Substitutions in a minibinder against methionine--tRNA ligase

The binder covered a largely hydrophobic surface of methionine--tRNA ligase, formed by several strands and bordered by short helices and lysine-bearing loops.

Target sequence, possibly a single domain of the enzyme: MEKPEITLDDLGLIEEKLEIRIGQIMAAEIIPKSFGLKLTVIFGENESDEKTSFTNLGKFFKPEDFIGLLCPFITNLAPAEIKGVKSEVMIMVAKDKNGKIDLSNYSIGSNLM

Starting binder, 65 residues: SERRFIEAARRAALLVLFLMEEARRRRDDDEDDDDEFIEVEVPVLDENGEVVMYIIVLQPLYFSN

A model of the two together, with the target as the first chain:
Amino acid sequence: MEKPEITLDDLGLIEEKLEIRIGQIMAAEIIPKSFGLKLTVIFGENESDEKTSFTNLGKFFKPEDFIGLLCPFITNLAPAEIKGVKSEVMIMVAKDKNGKIDLSNYSIGSNLM
Amino acid sequence: SERRFIEAARRAALLVLFLMEEARRRRDDDEDDDDEFIEVEVPVLDENGEVVMYIIVLQPLYFSN
Repeated sequence: MEKPEITLDDLGLIEEKLEIRIGQIMAAEIIPKSFGLKLTVIFGENESDEKTSFTNLGKFFKPEDFIGLLCPFITNLAPAEIKGVKSEVMIMVAKDKNGKIDLSNYSIGSNLM
Repeated sequence: SERRFIEAARRAALLVLFLMEEARRRRDDDEDDDDEFIEVEVPVLDENGEVVMYIIVLQPLYFSN
């Protein structure tokens, strides 16, 4: 039996459930034998609340391009393990008109609830 | 402004999740790339409707949970 088609109402329910927070990247490490990066991210003043993310953006950007950036992250996805990295959050990166990573001026944790 | 940036981020998140689900439903054996991923770009507009930046997401299709 085939799955039913996704409706616009289904998409609206997903959007309402999304949690997006501004996080600050504290470390970025190349994952050996891959284009992946392991990012270490914080979402507040308490550094004990670090999260880990896997991203393929290393294919296009160097690790040093991320250090200190404030980026939006999807924070309420089920964790997954990708190439030996536990990915707890998903990065969304802003870029300027030239395709370079752009720094956000938003405060860390702007969407803290 | 900050509102438009957040709105674009929500749209990018929704689109990437939608595309991940579509890719999961339609995966077959002709996709052998080690770094297969979804790329999404969403413009951030100013008050005049002009693009000031883009939000990008590269999400790997390969994950286990």

All structures and outcomes were computed, and none was checked by experiment. In the starting model, the binder's helix lay across target I20, P72, I74 and M92. Its second strand made backbone hydrogen bonds with target V93 and K95 and continued past target M90 toward target F54. Each trial was made on, and compared with, the working design, meaning the best design up to that point.

In trial 1, F5Y was predicted to make the design bind worse. In the binder's helix, F5 had rested against target P72 and Y106. Tyrosine kept only the proline contact, and a salt bridge from binder D35 to target K83 also disappeared. The added hydroxyl may have suited this mostly nonpolar site poorly.

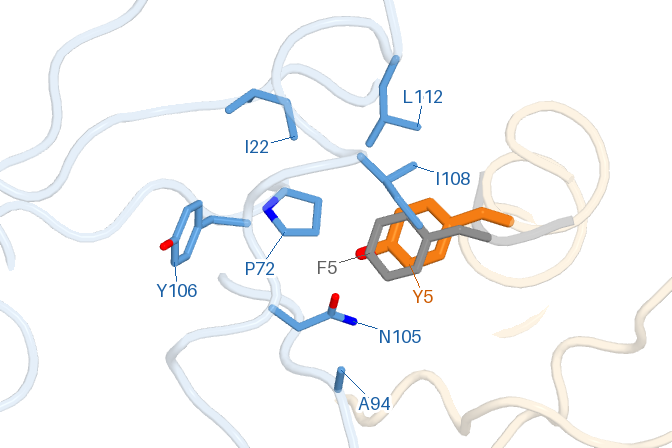
F5Y near target P72 and Y106, with the old side chain in gray, the new one in orange and target residues in blue. Only one of the repeated predictions is pictured each time, with dashes for its possible hydrogen bonds; the discussion ignores those that don't recur across predictions.

With R24Q/D35E/L58F in trial 2, binding was expected to be comparable, and the set was not kept. R24Q removed a positive charge on the helix near target K3, while D35E in the loop lost the salt bridge to target K83. On the second strand, F58 retained target N56 and F60 but lost target L57. Small gains and losses may have cancelled.

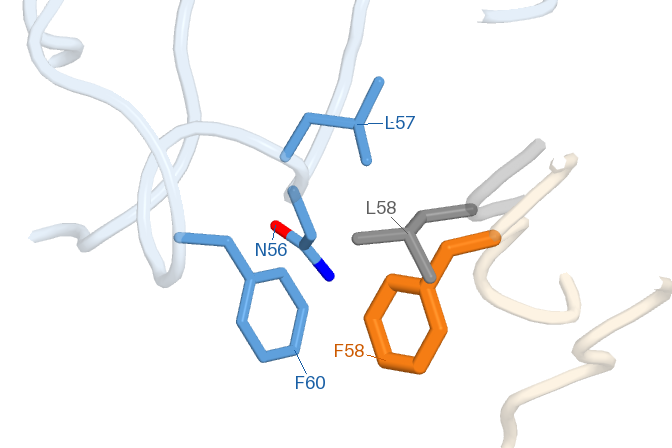
L58F beside target N56, L57 and F60.

Trial 3, Q59N, probably gave a worse binder, according to the prediction. Q59 on the binder's second strand had lain against target M90, and the variant could not be placed reliably. Asparagine carries the same amide on a shorter side chain, which suggested that reach mattered here.

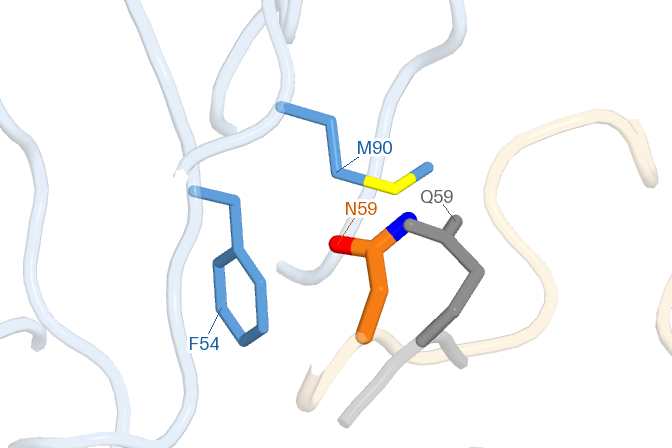
Q59N with target F54 and M90.

In trial 4, E2A/V16L/E36S weakened predicted binding. In the binder's helix, E2 had touched target Y106 and V16 had touched target M90, while binder E36 in the loop had no lasting partner. The variant had no dependable pose, and the loss could not be assigned to any one substitution.

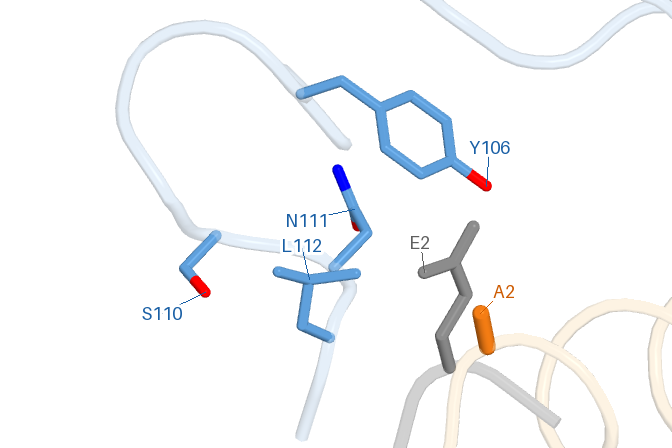
E2A near target Y106 and L112.

With A9L in trial 5, binding was expected to be far better. Alanine at this helix position had reached only target M92, whereas leucine also reached target P72, probably filling hydrophobic space that a methyl group left open. Binder E2 gained a hydrogen bond to target Y106, although binder F5, L14 and L17 gave up some packing. This variant became the working design.

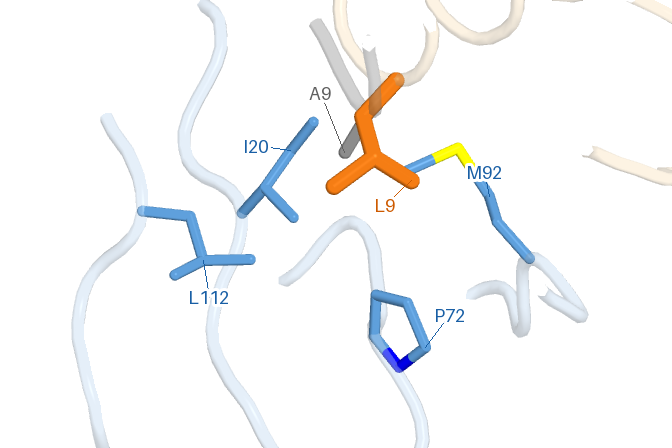
A9L among target I20, P72, M92 and L112.

Trial 6, I55W, was modelled as a probable loss in binding. I55 on the binder's second strand had contacted target A94, and tryptophan spread onto target P72, M92 and V93 as well. However, binder A13, F18 and M53 lost contacts with target L18, I6 and D96, respectively. The large ring may have displaced other parts of the binder.

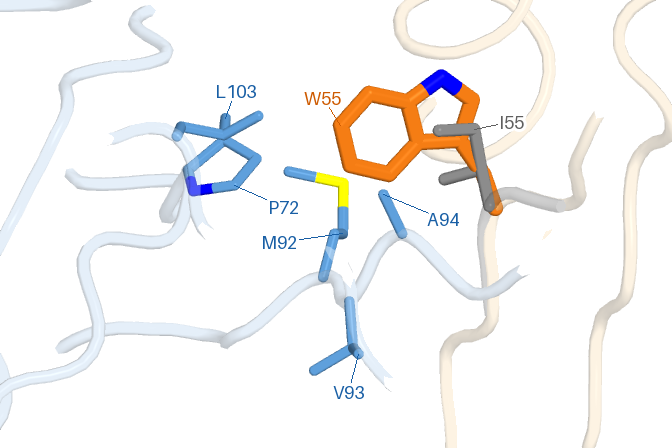
I55W with target P72, M92, V93 and A94.

In trial 7, M20L/D34W/Y62W left predicted binding about the same and was not carried forward. Helix position 20 still only grazed target M90, loop position 34 still met target K83, and loop position 62 still lay on target A80 and I82. The larger rings found no new partners, and new backbone hydrogen bonds from binder L58 to target T55 and N56 brought no evident net benefit.

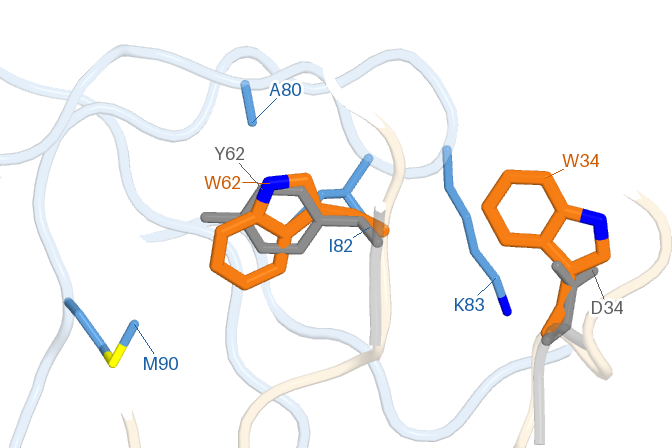
Y62W and D34W near target A80, I82 and K83.

With L14Y in trial 8, binding was expected to be poorer. L14 in the binder's helix had fitted against target I14, E15 and L18, but tyrosine kept only the glutamate contact. The hydrogen bond from binder E2 to target Y106 was also lost. An aliphatic side chain appeared to match this patch better than a rigid ring with a polar tip.

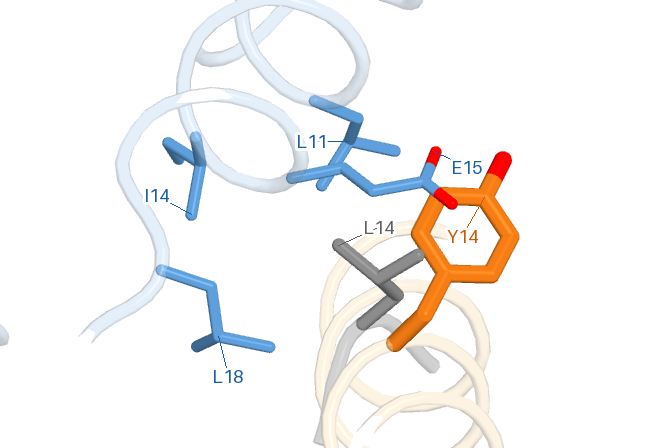
L14Y beside target I14, E15 and L18.

Trial 9, I56L/P60I/S64N, probably gave a better binder by the computed comparison, and it became the working design. On the second strand, L56 preserved the backbone hydrogen bond to target V93 and the packing on target K95. Binder I60 stayed on target F54 and exchanged contact with target I82 for a backbone hydrogen bond to target N56, while binder N64 in the loop had no steady partner. Replacing proline frees a backbone NH and may have helped strand pairing, as binder L58 also bonded to target N56. That bond had appeared without net gain in trial 7, however, and none of these substitutions was tested alone.

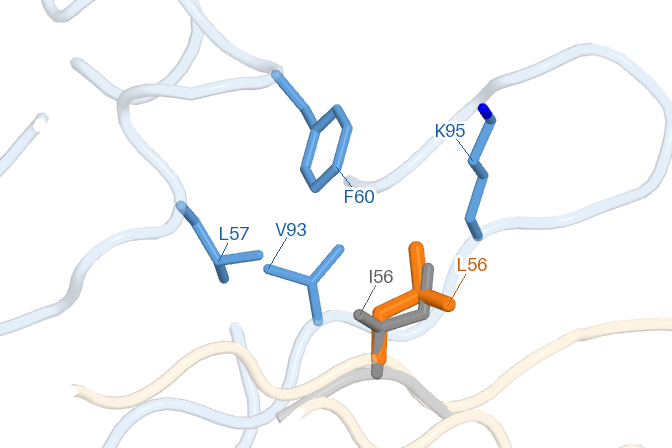
I56L among target L57, F60, V93 and K95.

In trial 10, Q59A was predicted to make the design bind far worse. Alanine still touched target M90, but the binder's helix lost the contacts of its A13 with target M92 and its V16 with target M90. Together with Q59N, this suggested that the full length of glutamine helped seat the binder around target M90.

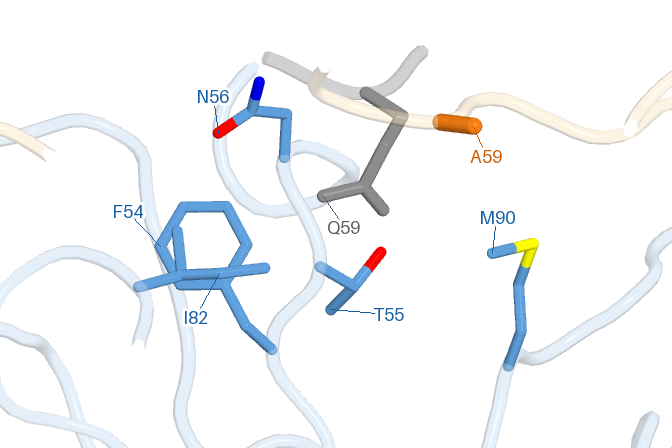
Q59A with target F54, N56, I82 and M90.

With Y54G in trial 11, binding was expected to be far poorer, and no reliable pose emerged. Binder Y54 had paired with target K95 through its backbone. Glycine can form the same hydrogen bond, but it is flexible and favors strands poorly, so it may have loosened the binder's second strand.

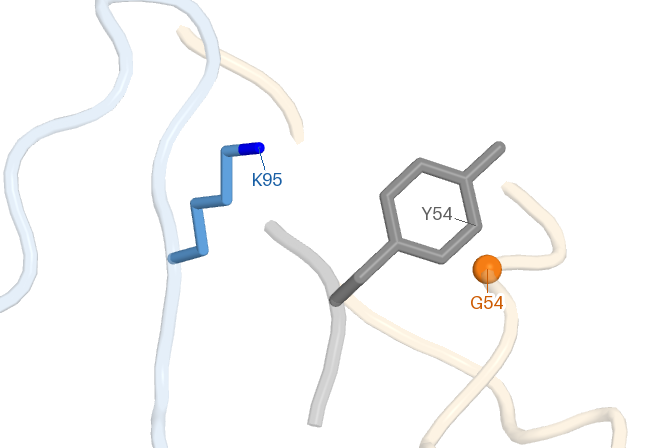
Y54G near target K95, with the variant laid onto the earlier design's pose.

Trial 12, I55T, was computed to give what was probably a far worse binder. Isoleucine had sat against target A94, and the variant's position on the target was uncertain. Threonine keeps the branched shape but is smaller and polar. Alongside I55W, this pointed to a preference for a medium-sized hydrophobic side chain.

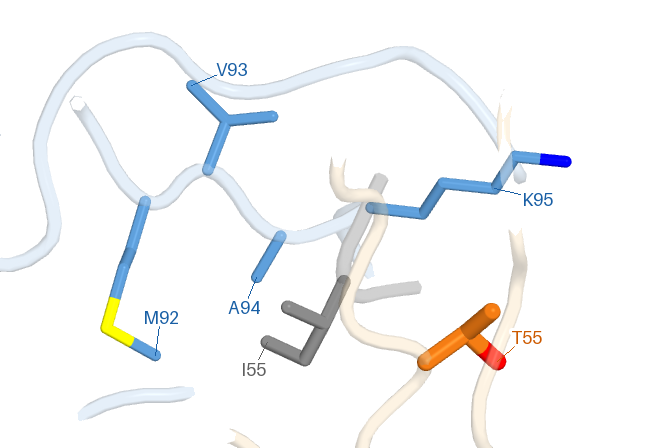
I55T beside target M92, V93, A94 and K95.

In trial 13, D34P improved predicted binding and was carried into the working design. Aspartate in this acidic binder loop had no lasting target contact, and proline only brushed target K83. On the nearby first strand, binder F37 gained target F35 and K59, and binder E39 also gained target K59. Some contacts were lost, including the backbone bond from binder L58 to target N56. The benefit was probably indirect, perhaps from a stiffer loop that positioned the strand.

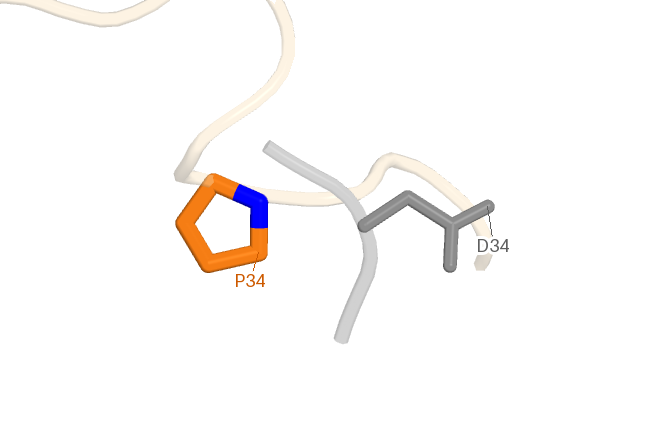
D34P, with the old binder laid onto the new pose and no target residue close enough to be drawn.

With E39D/V51I/N64S in trial 14, binding was expected to be poorer. E39 on the binder's first strand had packed against target K59 and F60 and formed a salt bridge with the lysine, but the shorter aspartate held neither. In the loops, V51I lost a faint contact with target K97, and N64S lost a backbone hydrogen bond that had by then formed with target E81. The separate contributions were unresolved.

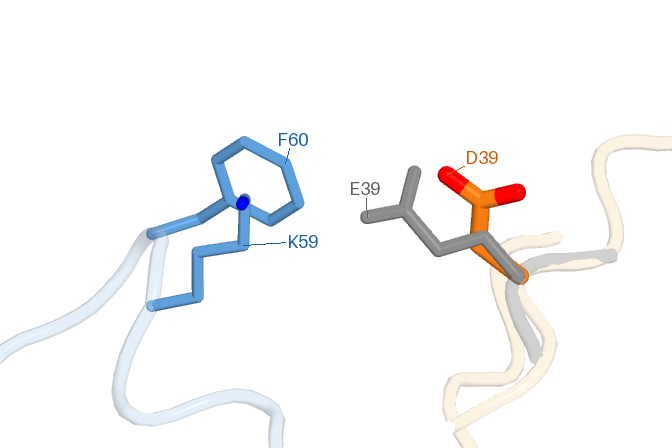
E39D with target K59 and F60.

Trial 15, E21Q/L56R/L58P, was modelled as a probable large loss, with no trustworthy pose. Binder E21 in the helix had touched target I6, and binder L56 and L58 had both covered target L57 and F60. Arginine introduced a charge at that hydrophobic patch, and proline removed a backbone NH within the strand. Either could have been disruptive, and a contribution from E21Q could not be excluded.

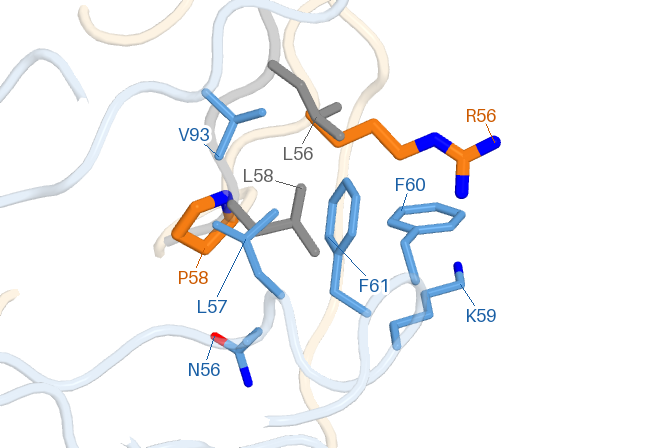
L56R and L58P near target L57, F60 and V93, with the variant laid onto the earlier design's pose.

In trial 16, E21I was predicted to make the design bind far worse. The helix glutamate had rested on target I6, yet isoleucine made no stable contact despite being hydrophobic. Binder E2, F37 and E39 also lost interactions, while binder E41 gained a salt bridge to target K95. Isoleucine may have suited the helix less well, but the local contacts did not explain so large an effect.

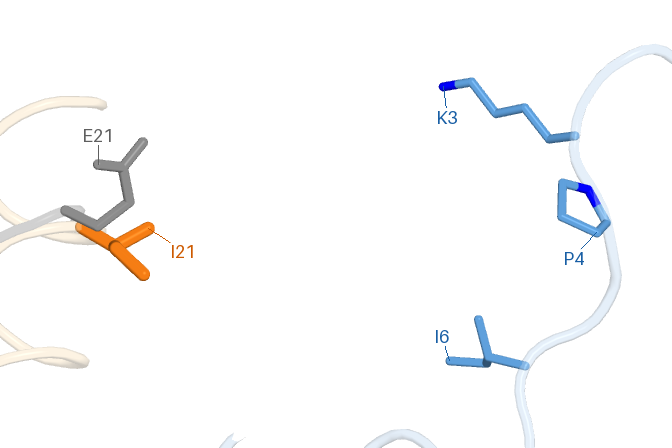
E21I near target K3, P4 and I6.

With L58E/Q59Y/N64M in trial 17, binding was expected to be far poorer. Binder E58 formed a salt bridge with target K59 but no longer covered target F60, and binder E39 lost its own bridge to that lysine. Binder Y59 only skimmed target M90, and binder M64 lost the backbone bond to target E81. The new charge pair apparently could not offset these combined losses.

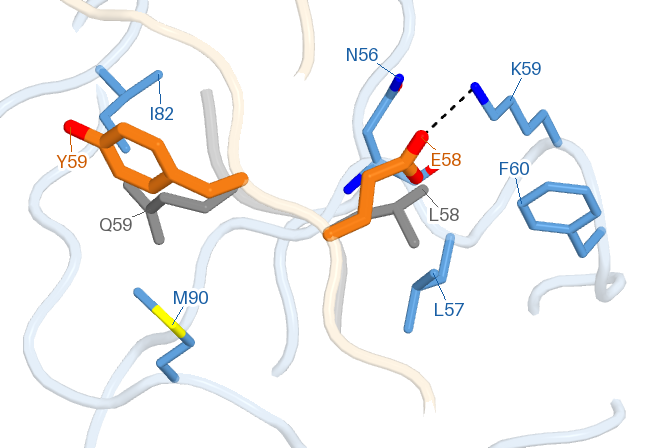
L58E and Q59Y with target N56, K59, F60 and M90.

Trial 18, F37Y, was probably neutral for predicted binding and was not adopted. On the first strand, tyrosine kept target N56 and K59 and added a hydrogen bond to the lysine, but lost target F35. Binder E39 also lost its salt bridge to target K59, so one polar interaction seemed to replace another.

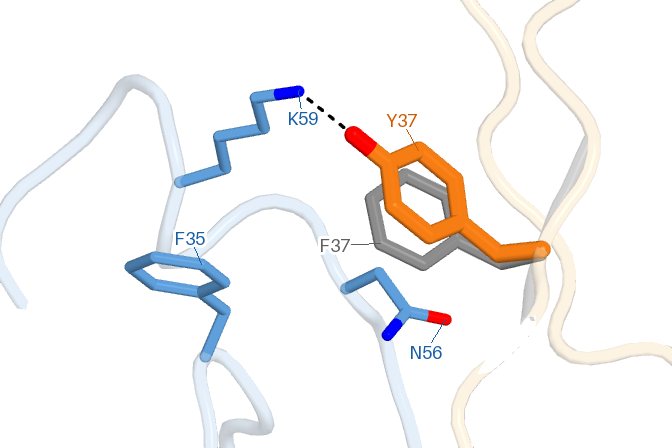
F37Y beside target F35, N56 and K59.

The best design overall came from trial 13 and carried A9L/D34P/I56L/P60I/S64N. It was predicted to bind far better than the starting design, and its interface was modelled with confidence.

Final binder: SERRFIEALRRAALLVLFLMEEARRRRDDDEDDPDEFIEVEVPVLDENGEVVMYILVLQILYFNN

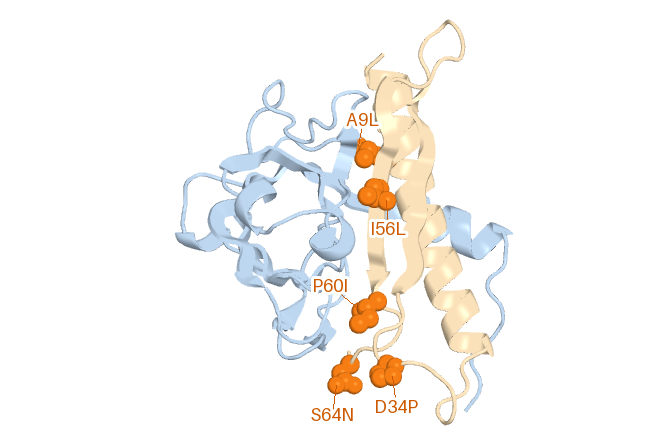
The whole final complex, with the target in pale blue, the binder in pale orange and side chains that differ from the start as orange spheres.

Overall, the predictions favored a binder that met this target with a hydrophobic helix face and a strand paired to the target's backbone. On the helix, they favored leucine at position 9 against target I20, P72 and M92, phenylalanine at 5, leucine at 14 and glutamate at 21. On the second strand, they favored tyrosine over glycine at 54, isoleucine at 55 against target A94, hydrophobic side chains at 56 and 58 over target L57 and F60, and glutamine at 59 against target M90. Proline was favored at loop position 34, whereas binder L56, I60 and N64 were supported only as a group. At the edge near target K59, binder position 37 accepted either phenylalanine or tyrosine.

The predictions argued against tyrosine at binder positions 5 and 14, isoleucine at 21, a very bulky or a small polar residue at 55, and shorter side chains at 59. Charge or proline in the stretch from 56 to 58 also appeared best avoided, although those substitutions were examined only in combination with others.